# A nanobody interface on an excisionase-family DNA-binding domain

A helical methionine, surrounded by leucines and tyrosines, marks the site studied here. The target is an excisionase-family DNA-binding domain protein from Bacillota, and the binder is a nanobody. All structures and outcomes were computed, with the effect of each substitution inferred from a predicted model of the complex and never measured.

Target sequence: MSTTLSSKDAYSLMLKDYPDVMNIDQMCEILGVSTKTGYKLLKNGDVTYIKIGRTYRIPKAHIISYLRVGNEQPSI

Starting nanobody, numbered sequentially along the chain: QVQLVESVGGLVQPGDSLRLSCAASGPTPSDFPAAWFRQVPGKEREFVSHITWRGRTNYADSVEGRFTISRDSAKRTVYLQMNTLAPEDTAAYYCAALLPLRSPGDRPRFQISWGQGTLVTVSS

Modelled complex:
Amino acid sequence: MSTTLSSKDAYSLMLKDYPDVMNIDQMCEILGVSTKTGYKLLKNGDVTYIKIGRTYRIPKAHIISYLRVGNEQPSI
Amino acid sequence: QVQLVESVGGLVQPGDSLRLSCAASGPTPSDFPAAWFRQVPGKEREFVSHITWRGRTNYADSVEGRFTISRDSAKRTVYLQMNTLAPEDTAAYYCAALLPLRSPGDRPRFQISWGQGTLVTVSS
Repeated sequence: MSTTLSSKDAYSLMLKDYPDVMNIDQMCEILGVSTKTGYKLLKNGDVTYIKIGRTYRIPKAHIISYLRVGNEQPSI
Repeated sequence: QVQLVESVGGLVQPGDSLRLSCAASGPTPSDFPAAWFRQVPGKEREFVSHITWRGRTNYADSVEGRFTISRDSAKRTVYLQMNTLAPEDTAAYYCAALLPLRSPGDRPRFQISWGQGTLVTVSS
């Protein structure tokens, strides 16, 4: 039975080259969606963010949390 | 439901090349974020390569310069070209893809789908 990876999210490993705080273009790149859809995710509260002035700052951890909801596989 | 079907691996000699493929079947976009991971028995799963939906690529230091990830959007297939293989590259290789999943209430949800694993053996 391994190990440190089973306690680590594969999403974190997959995204290791991305910065800890991203802009919307980077988030959309990760999620494979248009910028329009990306804004919808933020406005709907699916991914929480920090807005500083006119700039969206999306923590990588928040994107990972969003992704993990469907993939941590509880038995649903 | 989307399935990721990996190509057959193989036994090769040091210095050889091998290309792995990972085809998505089912309702998927033509382009999607995808990655390759590998695992040596008894060790943790290791990141190998990643390609974004726009085609930007990233590589683990151990494979950069030798491996190339690419995609054929029409075939919904992701490839890993492995050149200059060494015994240290022996592992089970897994493709992963981040694919949209419809959720209740019409909110977009995304999930990593994994291939079945493909064994690549580089003899010493």

Initially, the target's Met14 lay against nanobody Ala35, Phe37 and His50. CDR2 met the target around Glu29, while CDR3 reached Tyr11, Leu31, Tyr66 and Leu67. Each design modified the baseline, the best nanobody so far, and was compared with it.

## CDR2 and the CDR3 arginines

The first design, Thr52→Asp + Arg107→Glu, replaced a CDR2 hydrogen bond partner of target Glu29 and a CDR3 salt bridge partner of target Asp46. Predicted affinity fell, and no reliable pose emerged. Both new carboxylates would have faced acidic residues, so repulsion was plausible.

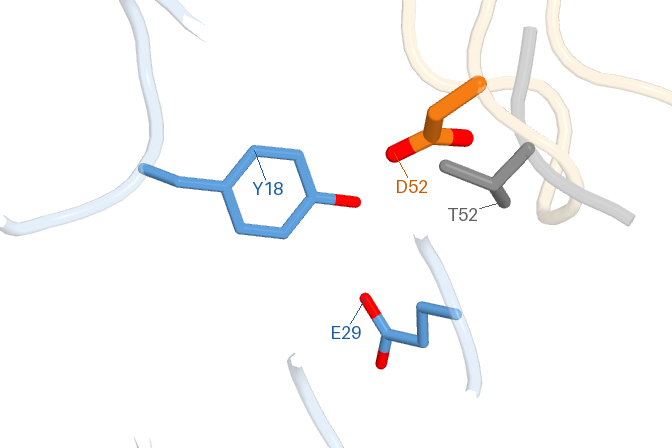
Thr52→Asp beside target Tyr18 and Glu29, with the old side chain gray, the new one orange and target residues blue. The close-ups each come from a single predicted structure, whose polar contacts are dashed; the description keeps to bonds found in a majority of the models.

Thr52→Ile + Asn58→Asp changed the same threonine and a CDR2 asparagine that grazed target Asp17. The predicted effect was negative, with an uncertain pose. Isoleucine cannot hydrogen-bond to target Glu29 through its side chain, and aspartate might have repelled Asp17.

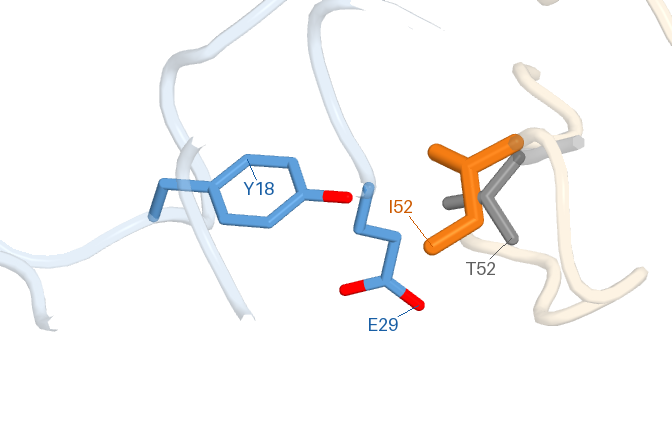
Thr52→Ile near target Tyr18 and Glu29, superimposed on the earlier pose.

Arg109→Asn shortened a CDR3 residue that only brushed target Tyr66 and Val69. Predicted affinity was essentially unchanged, and the baseline stood. Asparagine still skimmed Tyr66, suggesting that arginine had contributed little in this pose.

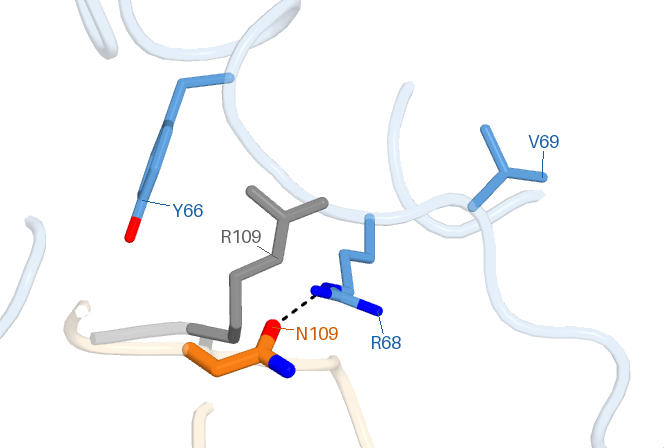
Arg109→Asn with target Tyr66, Arg68 and Val69.

Trp53→His altered a CDR2 ring resting on target Gly32. The predicted effect was neutral, and tryptophan stayed. Histidine touched both Gly32 and Glu29, so the larger ring seemed dispensable.

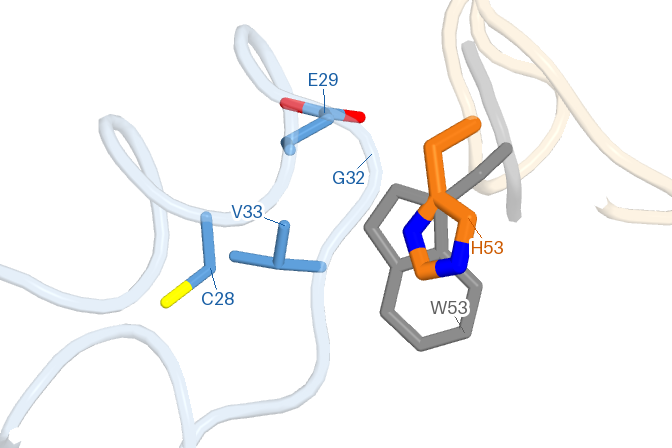
Trp53→His beside target Cys28, Glu29, Gly32 and Val33.

## CDR3 along the target helices

Ile112→Leu changed a CDR3 residue that packed against target Tyr11 and hydrogen-bonded to it through its own backbone. Predicted affinity rose sharply, and this design became the baseline. Leucine kept those contacts, reached target Met14 and added a backbone hydrogen bond to target Asn71. Moving the branch point away from the main chain probably let an equally hydrophobic side chain fit better.

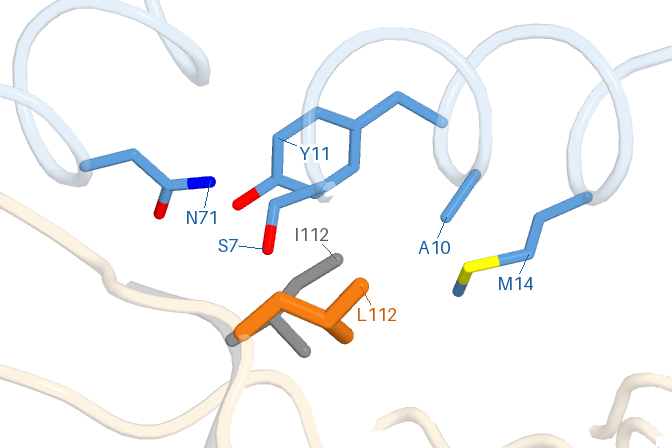
Ile112→Leu among target Ser7, Ala10, Tyr11, Met14 and Asn71.

Arg54→Glu + Arg109→Tyr removed two positive charges. Arg54 in CDR2 lay at the fringe of target Glu29, while Arg109 now formed a salt bridge with target Asp46 and packed against Tyr66 and Val69. Predicted affinity was far lower, and the model could not place the nanobody with confidence. An acid near Glu29, the lost bridge or both could have been responsible.

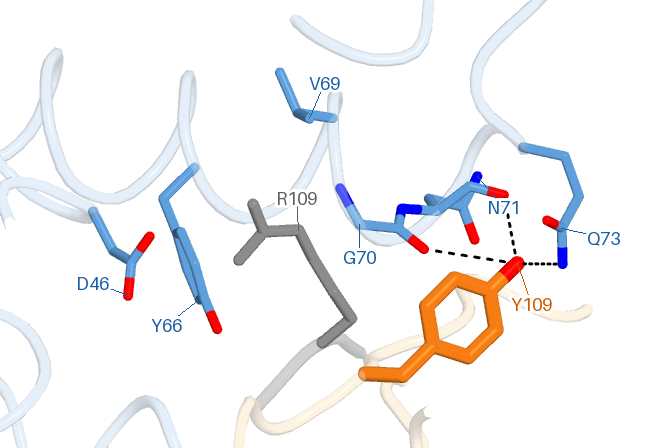
Arg109→Tyr near target Asp46, Tyr66, Val69, Gly70 and Asn71.

In Thr52→Ser + Leu98→Tyr, the threonine had been hydrogen-bonded to target Glu29, and the CDR3 leucine had touched target Tyr11, Leu31 and Leu67. Predicted affinity rose, and both substitutions were carried forward. Serine made only marginal contacts, whereas tyrosine packed against target Tyr11, Met14 and Leu67 and hydrogen-bonded to the Ile30 backbone. A ring with a polar tip may have suited this hydrophobic patch, although neither substitution was tested alone.

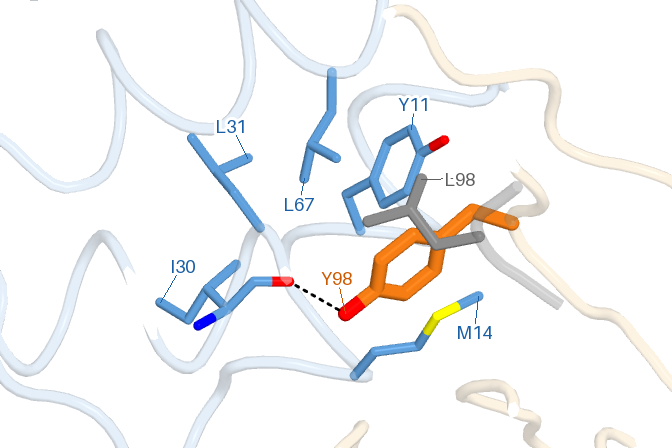
Leu98→Tyr among target Tyr11, Met14, Ile30, Leu31 and Leu67.

Tyr98→Trp + Leu112→Glu replaced that tyrosine and the leucine lying against target Ser7 and Tyr11. The pair was expected to reduce affinity greatly and gave no dependable pose. Either a bulkier ring or a charge on the hydrophobic surface might have disrupted packing.

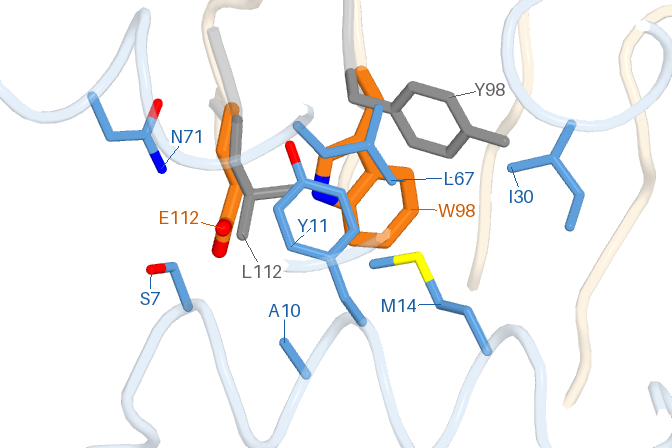
Leu112→Glu + Tyr98→Trp, overlaid on the earlier pose, around target Tyr11, Met14, Ile30, Leu67 and Asn71.

Pro108→Gln + Leu112→Arg changed the same leucine and a CDR3 proline that touched target Val33, Thr37 and Leu41, with a backbone hydrogen bond to Tyr66. Predicted affinity fell steeply, and the binding mode was unresolved. Both substitutions put polar groups where nonpolar side chains had packed, a possible cause.

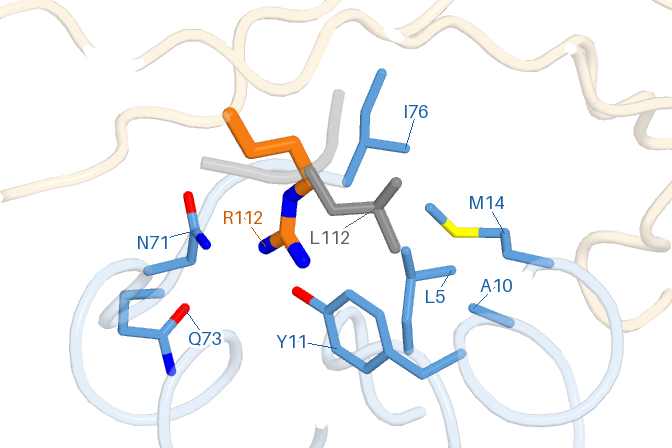
Leu112→Arg near target Ala10, Tyr11, Met14 and Asn71.

## The acidic rim and the flanks of CDR3

Arg54→Lys exchanged the basic residue resting against target Glu29. Predicted affinity held level, leaving the baseline in place. Lysine made the same contact, consistent with either long cation serving there.

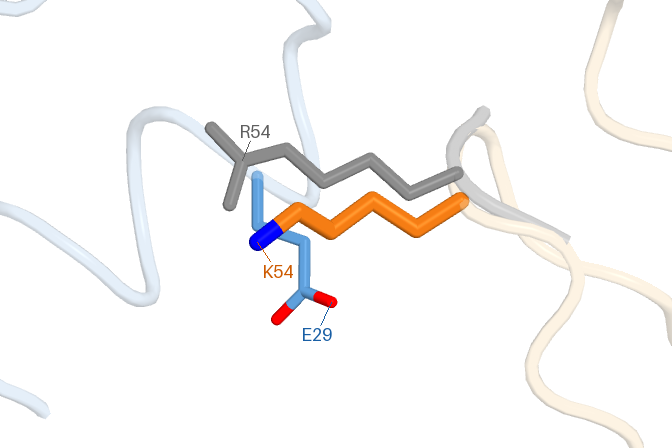
Arg54→Lys beside target Glu29.

Ala96→Met + Pro108→Trp enlarged a CDR3 alanine just within reach of target Met14 and the proline by target Val33, Thr37 and Leu41. Predicted affinity was lower. Methionine met target Tyr11, and tryptophan kept the Leu41 and Tyr66 contacts, but the pose shifted and nanobody Phe37 and His50 lost interactions with Met14. The added bulk may have displaced the nanobody.

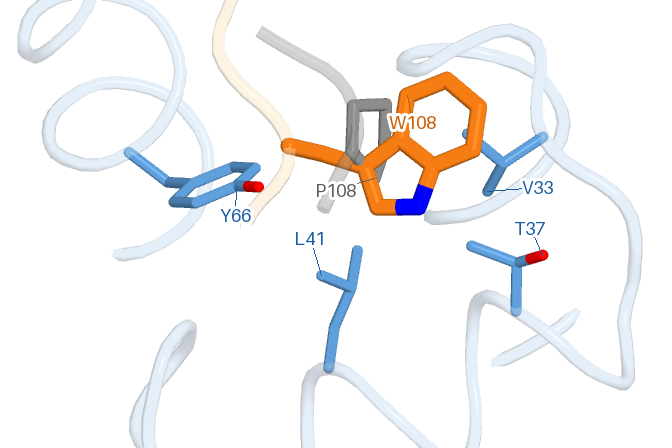
Pro108→Trp with target Val33, Thr37, Leu41 and Tyr66.

Ala96→Glu + Arg109→Asn altered that alanine and the arginine, which by then hydrogen-bonded to target Tyr66 and touched Val69. The predicted effect was strongly negative, with no trustworthy pose. Asn109 had been tolerated in an earlier baseline, making a charge near target Met14 the likelier cause.

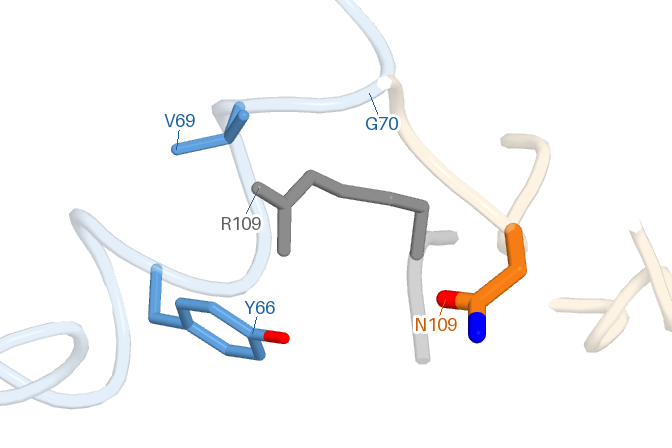
Arg109→Asn, placed on the earlier pose, near target Tyr66, Val69 and Gly70.

Trp53→Ser + Pro108→Ile again replaced the proline, along with a tryptophan that now packed against target Leu31 and Gly32 and hydrogen-bonded to the Ile30 backbone. Predicted affinity was higher, and the pair entered the baseline. Serine hydrogen-bonded to the backbone of target Glu29, isoleucine retained the backbone bond to Tyr66, and nanobody Arg109 took over the salt bridge to Asp46 from Arg107. Both positions lost packing, so the gain may have come from the loops resettling.

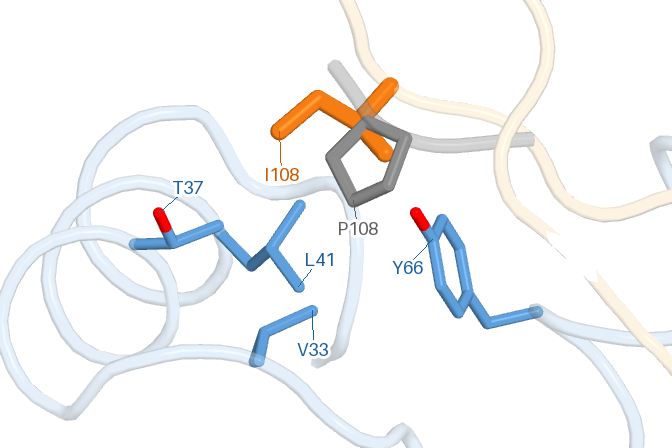
Pro108→Ile beside target Val33, Thr37, Leu41 and Tyr66.

Ser53→Arg + Arg107→Leu changed the serine bonded to target Glu29 and an arginine now only loosely near target Asp46. Predicted affinity fell markedly. Arg53 packed against target Gly32 and bonded to its backbone, while Leu107 remained peripheral. The contacts did not explain so large a loss.

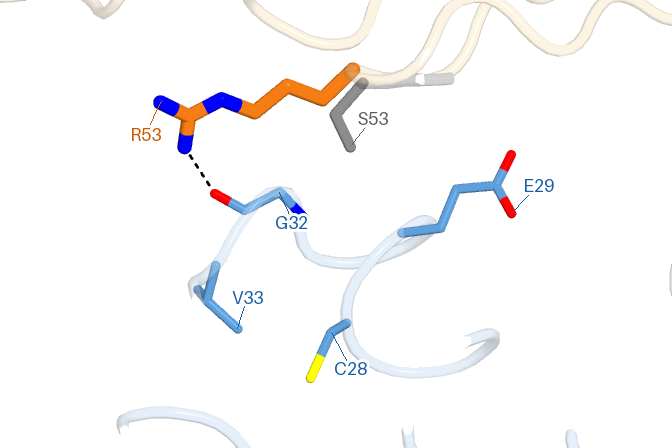
Ser53→Arg near target Cys28, Glu29, Gly32 and Val33.

Arg54→Lys + Pro100→Met replaced an arginine touching target Glu29 and bonded to the Asp25 backbone, plus a CDR3 proline without a stable contact. Predicted affinity scarcely moved, and neither was kept. Lysine retained only the Glu29 contact and methionine grazed target Val33, suggesting that the Asp25 bond mattered little.

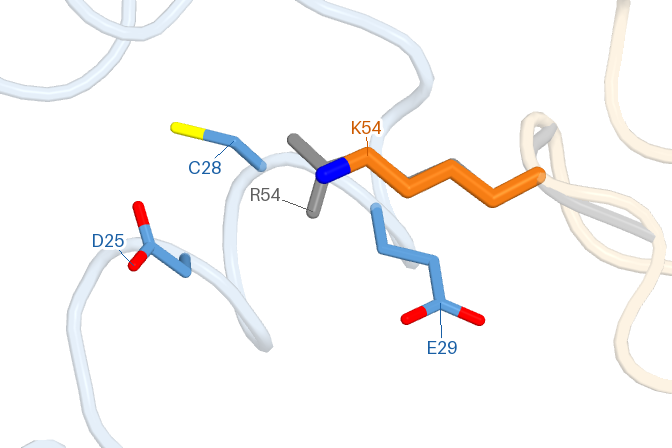
Arg54→Lys with target Asp25, Cys28 and Glu29.

## The hydrophobic centre

Pro33→Tyr + Phe110→Tyr altered a CDR1 proline against target Gly32 and a CDR3 ring against target Leu31, Tyr66 and Leu67. The combination was expected to reduce affinity. Tyr33 bonded to the backbone of target Met14 and Tyr110 to that of Leu31, but the pose moved, and framework Phe37 and Phe47 lost contacts with target Leu5, Ala10 and Leu13. The new bonds apparently failed to repay the lost packing.

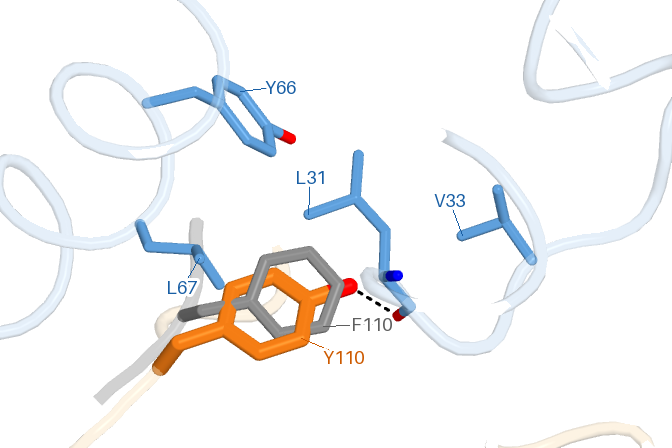
Phe110→Tyr among target Leu31, Val33, Tyr66 and Leu67.

Tyr98→Trp, alone this time, enlarged the ring that lay against target Tyr11, Met14 and Leu67 and bonded to the Ile30 backbone. Predicted affinity was much lower. Tryptophan preserved these contacts and added target Leu15, while nanobody Phe110 lost its contact with Leu31. Crowding was possible, though the contacts gave no clear explanation. This substitution may also have sufficed for the earlier loss alongside Glu112.

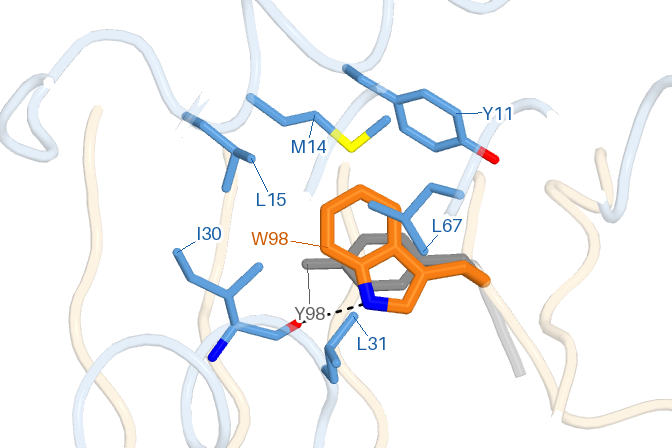
Tyr98→Trp surrounded by target Tyr11, Met14, Leu15, Ile30, Leu31 and Leu67.

Ala35→Met + Leu101→Tyr changed a CDR1 alanine against target Met14 and a CDR3 leucine with no persistent contact. The predicted effect was large and negative. Met35 still touched Met14 and Tyr101 bonded to the backbone of target Gly70, but nanobody Phe37 lost Met14, and nanobody Arg102 approached target Lys40. Crowding and charge repulsion were both plausible.

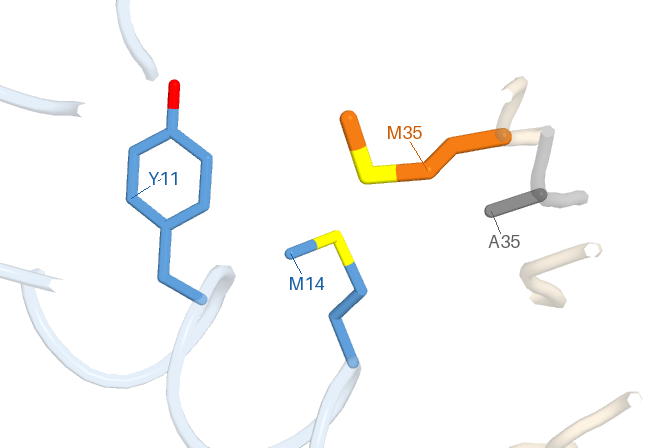
Ala35→Met beside target Tyr11 and Met14.

## What the target asks of a binder

The best design carried Thr52→Ser + Trp53→Ser + Leu98→Tyr + Pro108→Ile + Ile112→Leu. Its interface was confidently modelled, and its predicted affinity was far higher than at the start.

Final sequence: QVQLVESVGGLVQPGDSLRLSCAASGPTPSDFPAAWFRQVPGKEREFVSHISSRGRTNYADSVEGRFTISRDSAKRTVYLQMNTLAPEDTAAYYCAAYLPLRSPGDRIRFQLSWGQGTLVTVSS

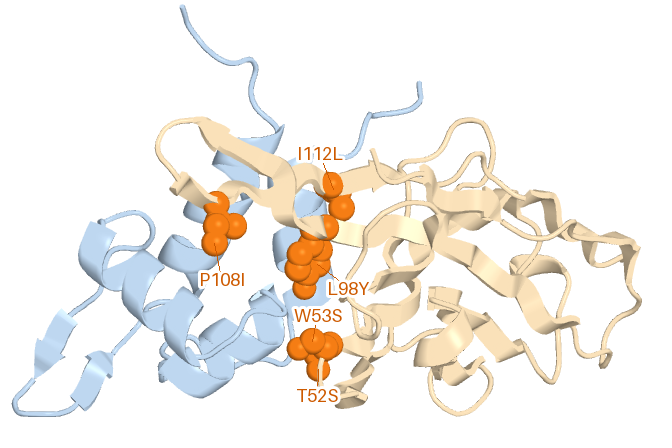
The final complex, with the target pale blue, the nanobody pale orange and substituted side chains as orange spheres.

The predictions favored close hydrophobic packing around target Tyr11 and Met14. On the nanobody, this meant leucine at 112, the only gain traced to a single substitution, and tyrosine at 98, whose hydroxyl could reach the target backbone. Phe37 and Phe47 flanked Met14, small alanines remained at 35 and 96, and Phe110 covered target Leu31, Tyr66 and Leu67.

At the rim, they favored serines at nanobody positions 52 and 53 and arginine or lysine at 54, all facing target Glu29. Ile108 offered its backbone to target Tyr66, and a CDR3 arginine paired with target Asp46.

The predictions argued most directly against tryptophan at 98. Paired substitutions also cautioned against charges at 96 or 112, acids facing the target's acidic rim, and added bulk around Met14, even when it brought new hydrogen bonds.